# Fitting a minibinder to a FAS1-like dehydratase domain

A site built from a strand edge, a patch of helix and a charged loop asks a binder for several kinds of chemistry at once. Exposed backbone needs hydrogen bond partners, nonpolar side chains need a cover of matching shape, and charges need either water or a counter-charge. Such a site lies on our target, a FAS1-like dehydratase domain-containing protein from Gammaproteobacteria, and the binder has 66 residues with which to meet it.

Target sequence: MLDIDELKTKFLDLEFDTVDLVIDADNLLMVAQMSGETRPEFIDPSRDDFHATPAFIASLAAGRRLPIHFPSLGGIPMDGGKAVTCLQPVKPGVPLTGRTHLHDIYAKQGRSGRMVFLVARMEIYDQSGTHLATSDSRMVIREKPGEDSDA

Starting binder: MKVRILSQTKKVVRSPDGKTFEVREVELELEDDDGRRYRIRFLTISKFLPNGTIEIFTKITMEPLN

Predicted complex (target, then binder):
């Protein structure tokens, strides 16, 4: 089994992805409608304060899910959910930058072996450098022991 | 692509520990540009934490209509 403390030393808080993006207003509206949102700031694109729902922010993807040298744990990553923090409105049609780091690494012993929990945190900024929102992608890997890792 | 909302519900549940859960369920019809039609059920559970973080779980099911 890999040493969780070694993984933390190497990878915790490591920024590993940067994406530039511009949110399409039509996509933003479609996600709000499909999410059942009715509040005008999320469904009326003519408003000056028209902006992304938390559900839309949760849908944004980094170019990578994990750091480039993060070791294979021998298991398939399972989706562990999303967490979003909205600090200021994220508006369509303007340049944004998503910067992603490995925010958390921890393990729990499950019935079928060790489970490794990972949180990739994307921080979303405008051109001024203002932090607008945070989107966490949570991952769970059931670790398969490598026989050679014990040597 | 055309979207028509068939029904939607919102339920807000407060747990004894002060956490708030919002459960939204939307049933809609979607017609793509080729005229294919689908019935979609979209379930979203949002857990509002005291620090302003929202934990989100989504389940989508889709059934062809034609």

Each variant makes one edit to the template, meaning the best design so far, and is ranked against it. All structures and binding effects here come from computation, and none is measured.

1. R24E swaps a positive side chain for a negative one on the binder's second strand. The starting design has no reliable modelled position on the target, so R24 has no contacts we can trust. The variant ranks worse. It also lacks a reliable position, which leaves the result without a structural explanation, and the template stays as it is.

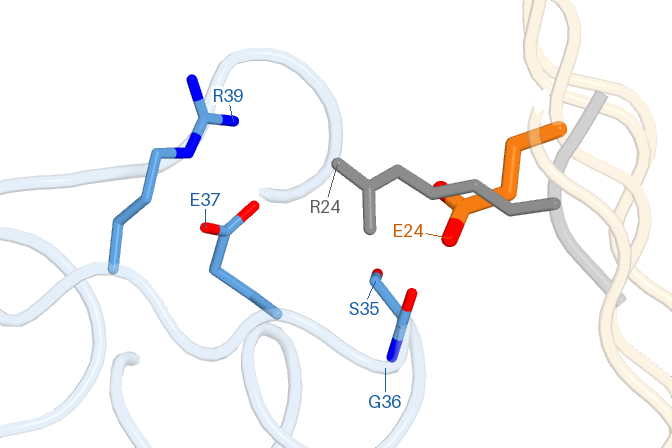
The R24E edit, with the old side chain in gray, the new one in orange, and target residues S35, G36, E37 and R39 in blue. Here and below, any dashes link polar atoms that lie close in one sampled model; a bond that most other predictions lack is treated as absent in the text.

2. Q8E turns an amide on the first strand into an acid of similar shape, again at a position whose partners are unknown. The edit is predicted to be deleterious and is dropped. With the complex still unsettled, the cost cannot be traced to any particular target residue.

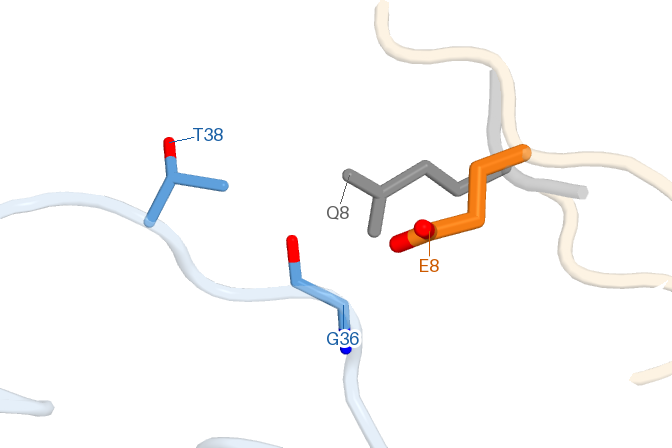
The Q8E edit with target residues G36 and T38.

3. I56A trims a branched side chain on the fourth strand to a methyl group. What I56 touches cannot be read from the starting model. This variant ranks far better and becomes the template. The binder now takes a defined position, in which A56 rests against target P54 and makes a backbone hydrogen bond with target V84. Isoleucine has the same backbone groups, so the likely difference is room: a small side chain may let the two strands come close enough to pair.

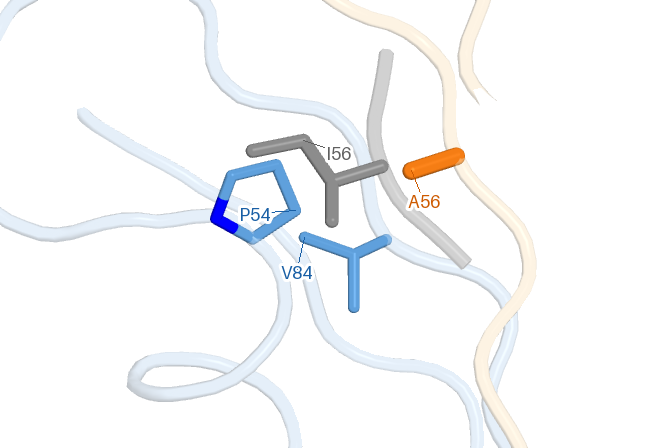
The I56A edit with target P54 and V84, the old binder laid onto the new pose.

4. R24W puts a large aromatic ring on the second strand. In the new template, R24 lies against target G36 and E37 and forms a salt bridge with E37, though it also sits near the like charge of target R39. The variant ranks far worse. W24 keeps only the contact with G36. The salt bridge appears to be worth much more than any relief from repulsion by R39.

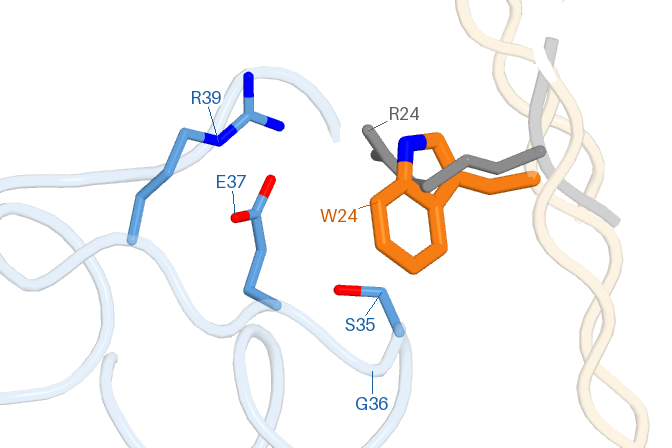
The R24W edit beside target S35, G36, E37 and R39.

5. T53S removes a methyl group from a fourth-strand residue that only grazes target T85, C86 and L87. The edit is predicted to be neutral, and the template keeps its threonine. S53 still brushes C86 and L87, while binder I54 picks up a contact with target P54. The methyl probably buries too little surface to matter.

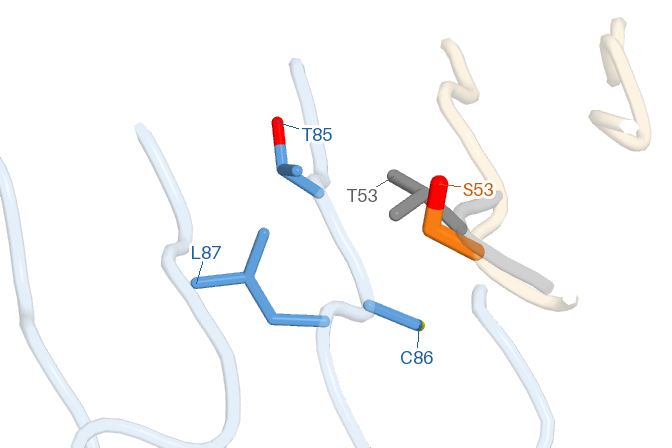
The T53S edit with target T85, C86 and L87.

6. L30F enlarges a nonpolar residue on the second strand that just reaches target M34. The ranking is about the same, so the edit is not kept. F30 makes no consistent contact with the target, which suggests that extra bulk at this fringe position finds little to cover.

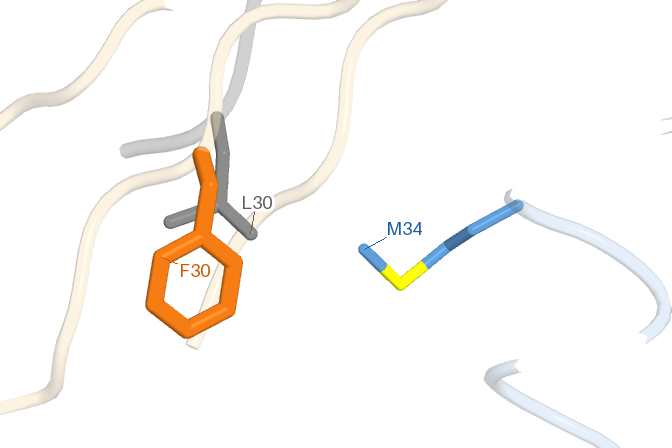
The L30F edit and target M34.

7. R24D places a short acid where arginine packs against target G36 and pairs with E37. It is predicted to be strongly deleterious. D24 only skims target S35, the salt bridge is gone, and binder K10 now lies near the like charge of target R39. Both an aromatic and an acid fare badly on this template, so the position probably needs arginine's reach and positive charge. The earlier R24E result fits that reading.

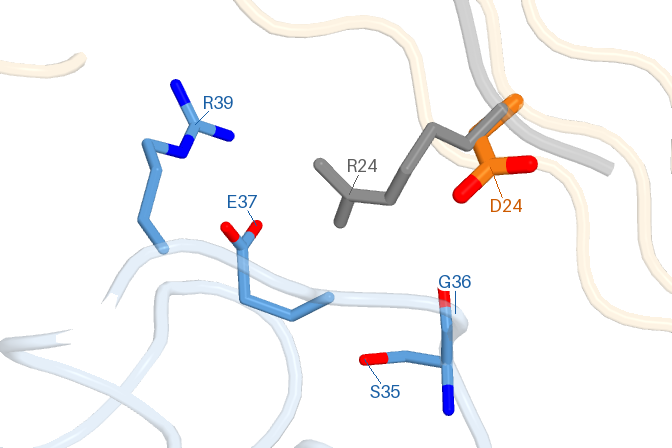
The R24D edit with target S35, G36, E37 and R39.

8. L28R brings a charge to the second strand, where leucine packs against target M34. The variant ranks worse and is set aside. R28 still touches M34 and adds hydrogen bonds to the backbone of target Q33 and M34. Elsewhere, however, binder M1 loses target M30 and binder T58 loses target A58. Accommodating the long polar side chain may shift the binder, costing more in packing than the hydrogen bonds return.

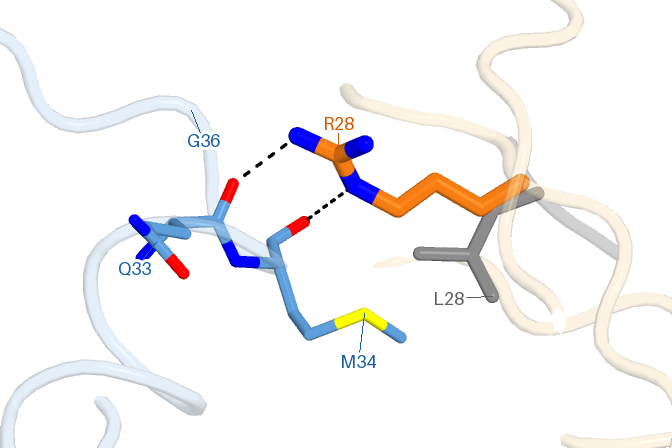
The L28R edit near target Q33, M34 and G36.

9. V3F sets an aromatic ring on the first strand, in place of a valine with no lasting target contact. The edit is predicted to be beneficial and joins I56A in the template. F3 lies across target M30, Q33 and M34, and binder F57 gains a contact with target G80. Flexible methionine side chains pack well against aromatic rings, and phenylalanine seems to span a gap that valine cannot.

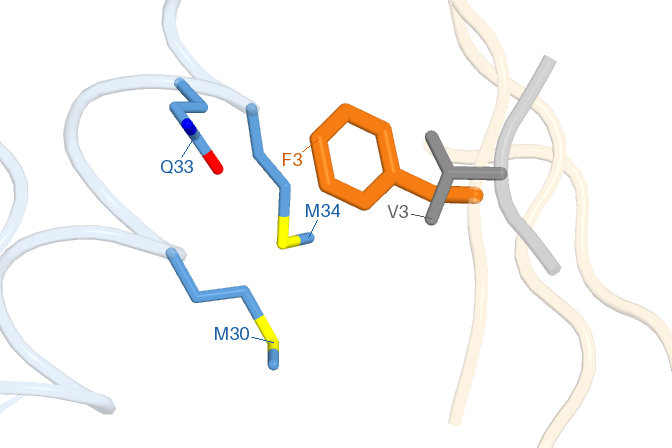
The V3F edit with target M30, Q33 and M34.

10. F57T exchanges a ring on the fourth strand for a small polar side chain. F57 lies along target G80, G81 and K82. The variant ranks worse, so phenylalanine stays. T57 touches target A83 instead. Threonine generally suits strands, but glycines leave a flat stretch of backbone exposed, and a broad ring probably covers it better.

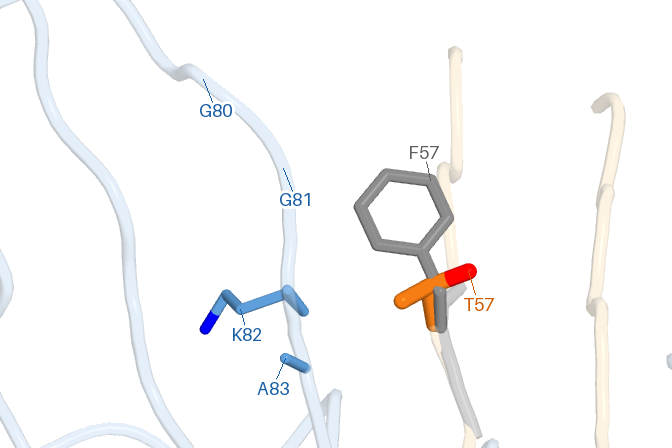
The F57T edit along target G80, G81, K82 and A83.

11. L30F is tried again, now on the template containing F3, where L30 packs against target M34. The prediction is neutral, and leucine is retained. This time F30 holds the M34 contact, and binder F57 gains one with target R138. Neither background rewards the ring, so leucine apparently supplies what little this position contributes.

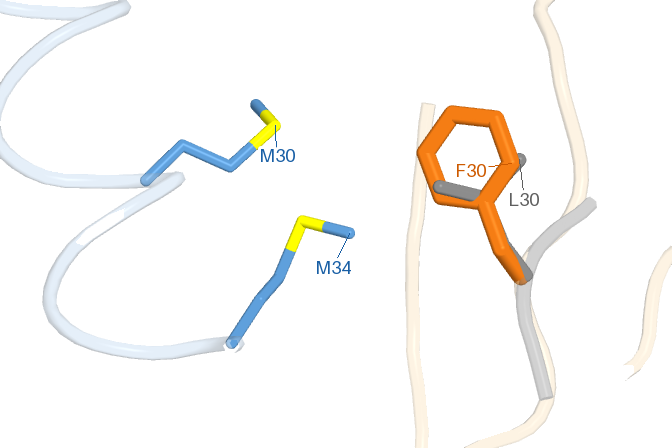
The L30F edit with target M30 and M34.

12. F42R replaces a third-strand ring with a long, charged side chain. F42 sits against target M34, S35 and A55. The variant ranks about level with the template and is not carried forward. R42 makes only light contact with S35 and A55. Binder R24 loses its packing against target G36 and E37, and binder L30 loses M34, while F57 gains target R138. The contacts do not explain why so much lost packing costs so little.

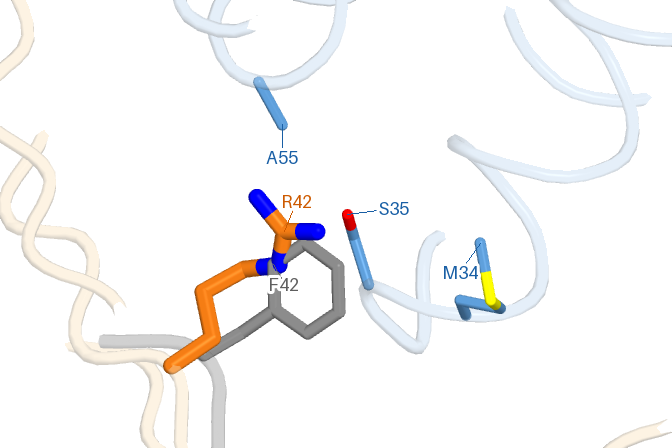
The F42R edit with target M34, S35 and A55.

13. Q8Y introduces a tyrosine on the first strand, where glutamine is in faint contact with target G36. The edit is predicted to be neutral, leaving the template unchanged. Y8 packs against G36 and hydrogen bonds to its backbone, but binder F3 loses target M30 and binder F57 loses target G80. The local gain and the distant losses plausibly cancel.

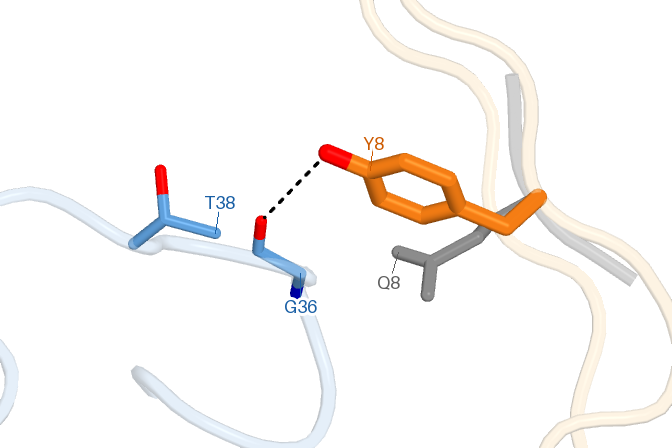
The Q8Y edit beside target G36 and T38.

14. T58V changes a hydroxyl to a methyl on the fourth strand, keeping nearly the same shape. T58 touches target A58 and makes a backbone hydrogen bond with target K82. The variant ranks better and becomes the template. Binder V58 preserves both interactions and also packs against target P54 and A55. These proline and alanine side chains offer a hydroxyl no partner, so a fully nonpolar residue is likely the better match.

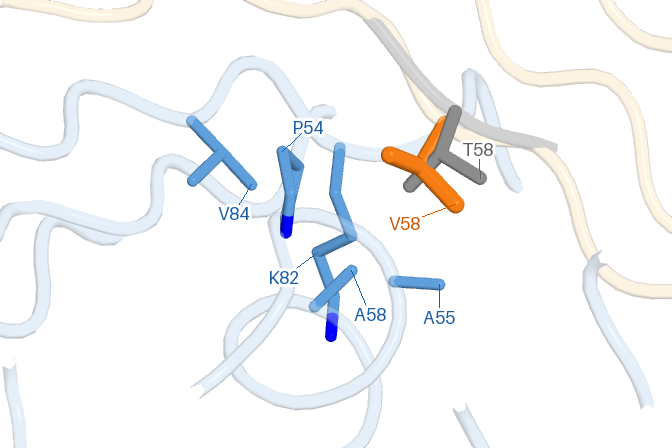
The T58V edit among target P54, A55, A58, K82 and V84.

15. K59E reverses the charge of the next residue along, a lysine that hydrogen bonds to the backbone of target D79. The ranking hardly moves, and K59 remains. E59 has no stable contact with the target. The lysine's hydrogen bond seems to add little, perhaps because water can serve the same backbone group about as well.

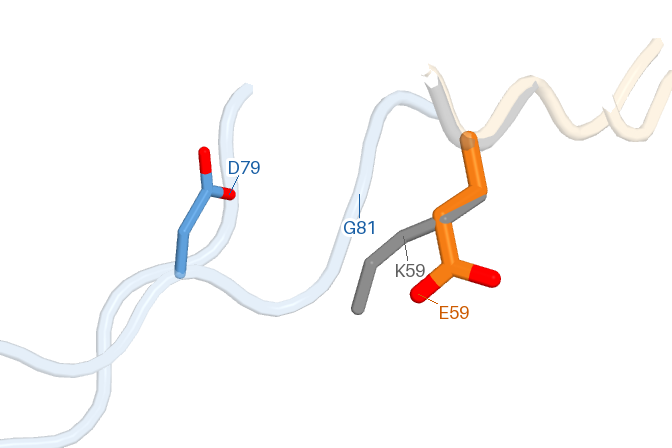
The K59E edit with target D79 and G81.

16. L28F keeps binder position 28 nonpolar but enlarges the side chain that rests on target M34. The variant ranks far worse and is discarded. F28 still packs against M34, so the contacts alone do not account for the drop. Since arginine also ranks worse here, one reasonable inference is that the space fits leucine and takes larger residues poorly.

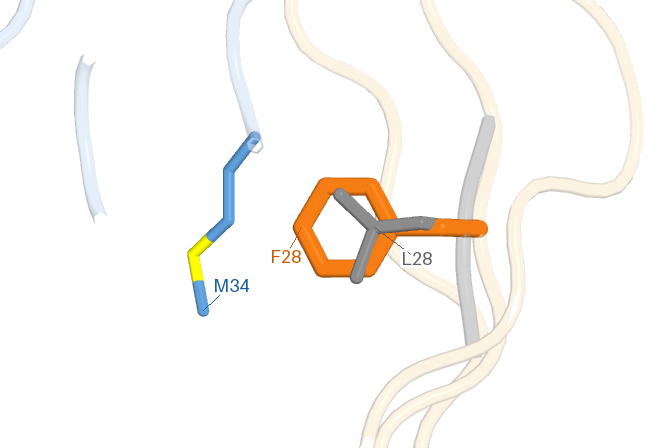
The L28F edit and target M34.

The best design overall is variant 14, which carries V3F/I56A/T58V. It ranks far better than the starting binder, and its interface is predicted with confidence.

Final binder: MKFRILSQTKKVVRSPDGKTFEVREVELELEDDDGRRYRIRFLTISKFLPNGTIEAFVKITMEPLN

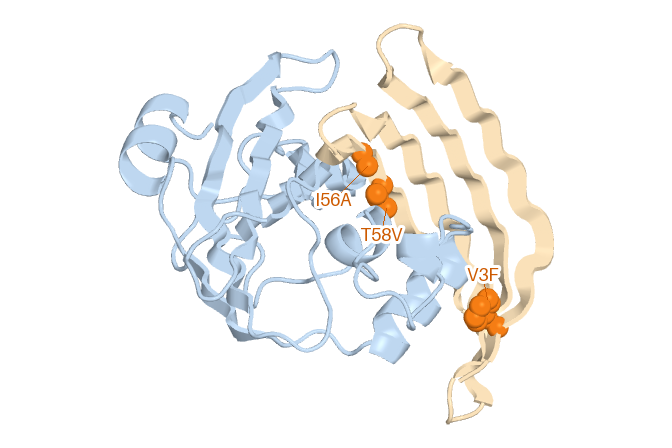
The whole final complex, with the target in pale blue, the binder in pale orange, and side chains that differ from the start as orange spheres.

The predictions favor a binder that pairs its fourth strand with the target's strand, through backbone hydrogen bonds from binder I54, A56 and V58 to target C86, V84 and K82, respectively. Along that strand they prefer a small residue at 56 next to target P54, an aromatic at 57 over target G81 and K82, and a compact nonpolar residue at 58 against target P54, A55 and A58. Isoleucine at 56 and threonine at 57 or 58 all rank lower.

At the helix bearing target M30 and M34, the favored combination is phenylalanine at binder position 3 and leucine at 28, where both a ring and a long charged side chain are best avoided. At the loop, the predictions call for arginine at binder position 24 to pair with target E37, and they penalize an acid or tryptophan there. The edits tried at binder positions 30, 42, 53 and 59 make little difference, and neither edit at 8 helps. Predicted binding depends most on keeping that salt bridge and matching each nonpolar side chain to the space available.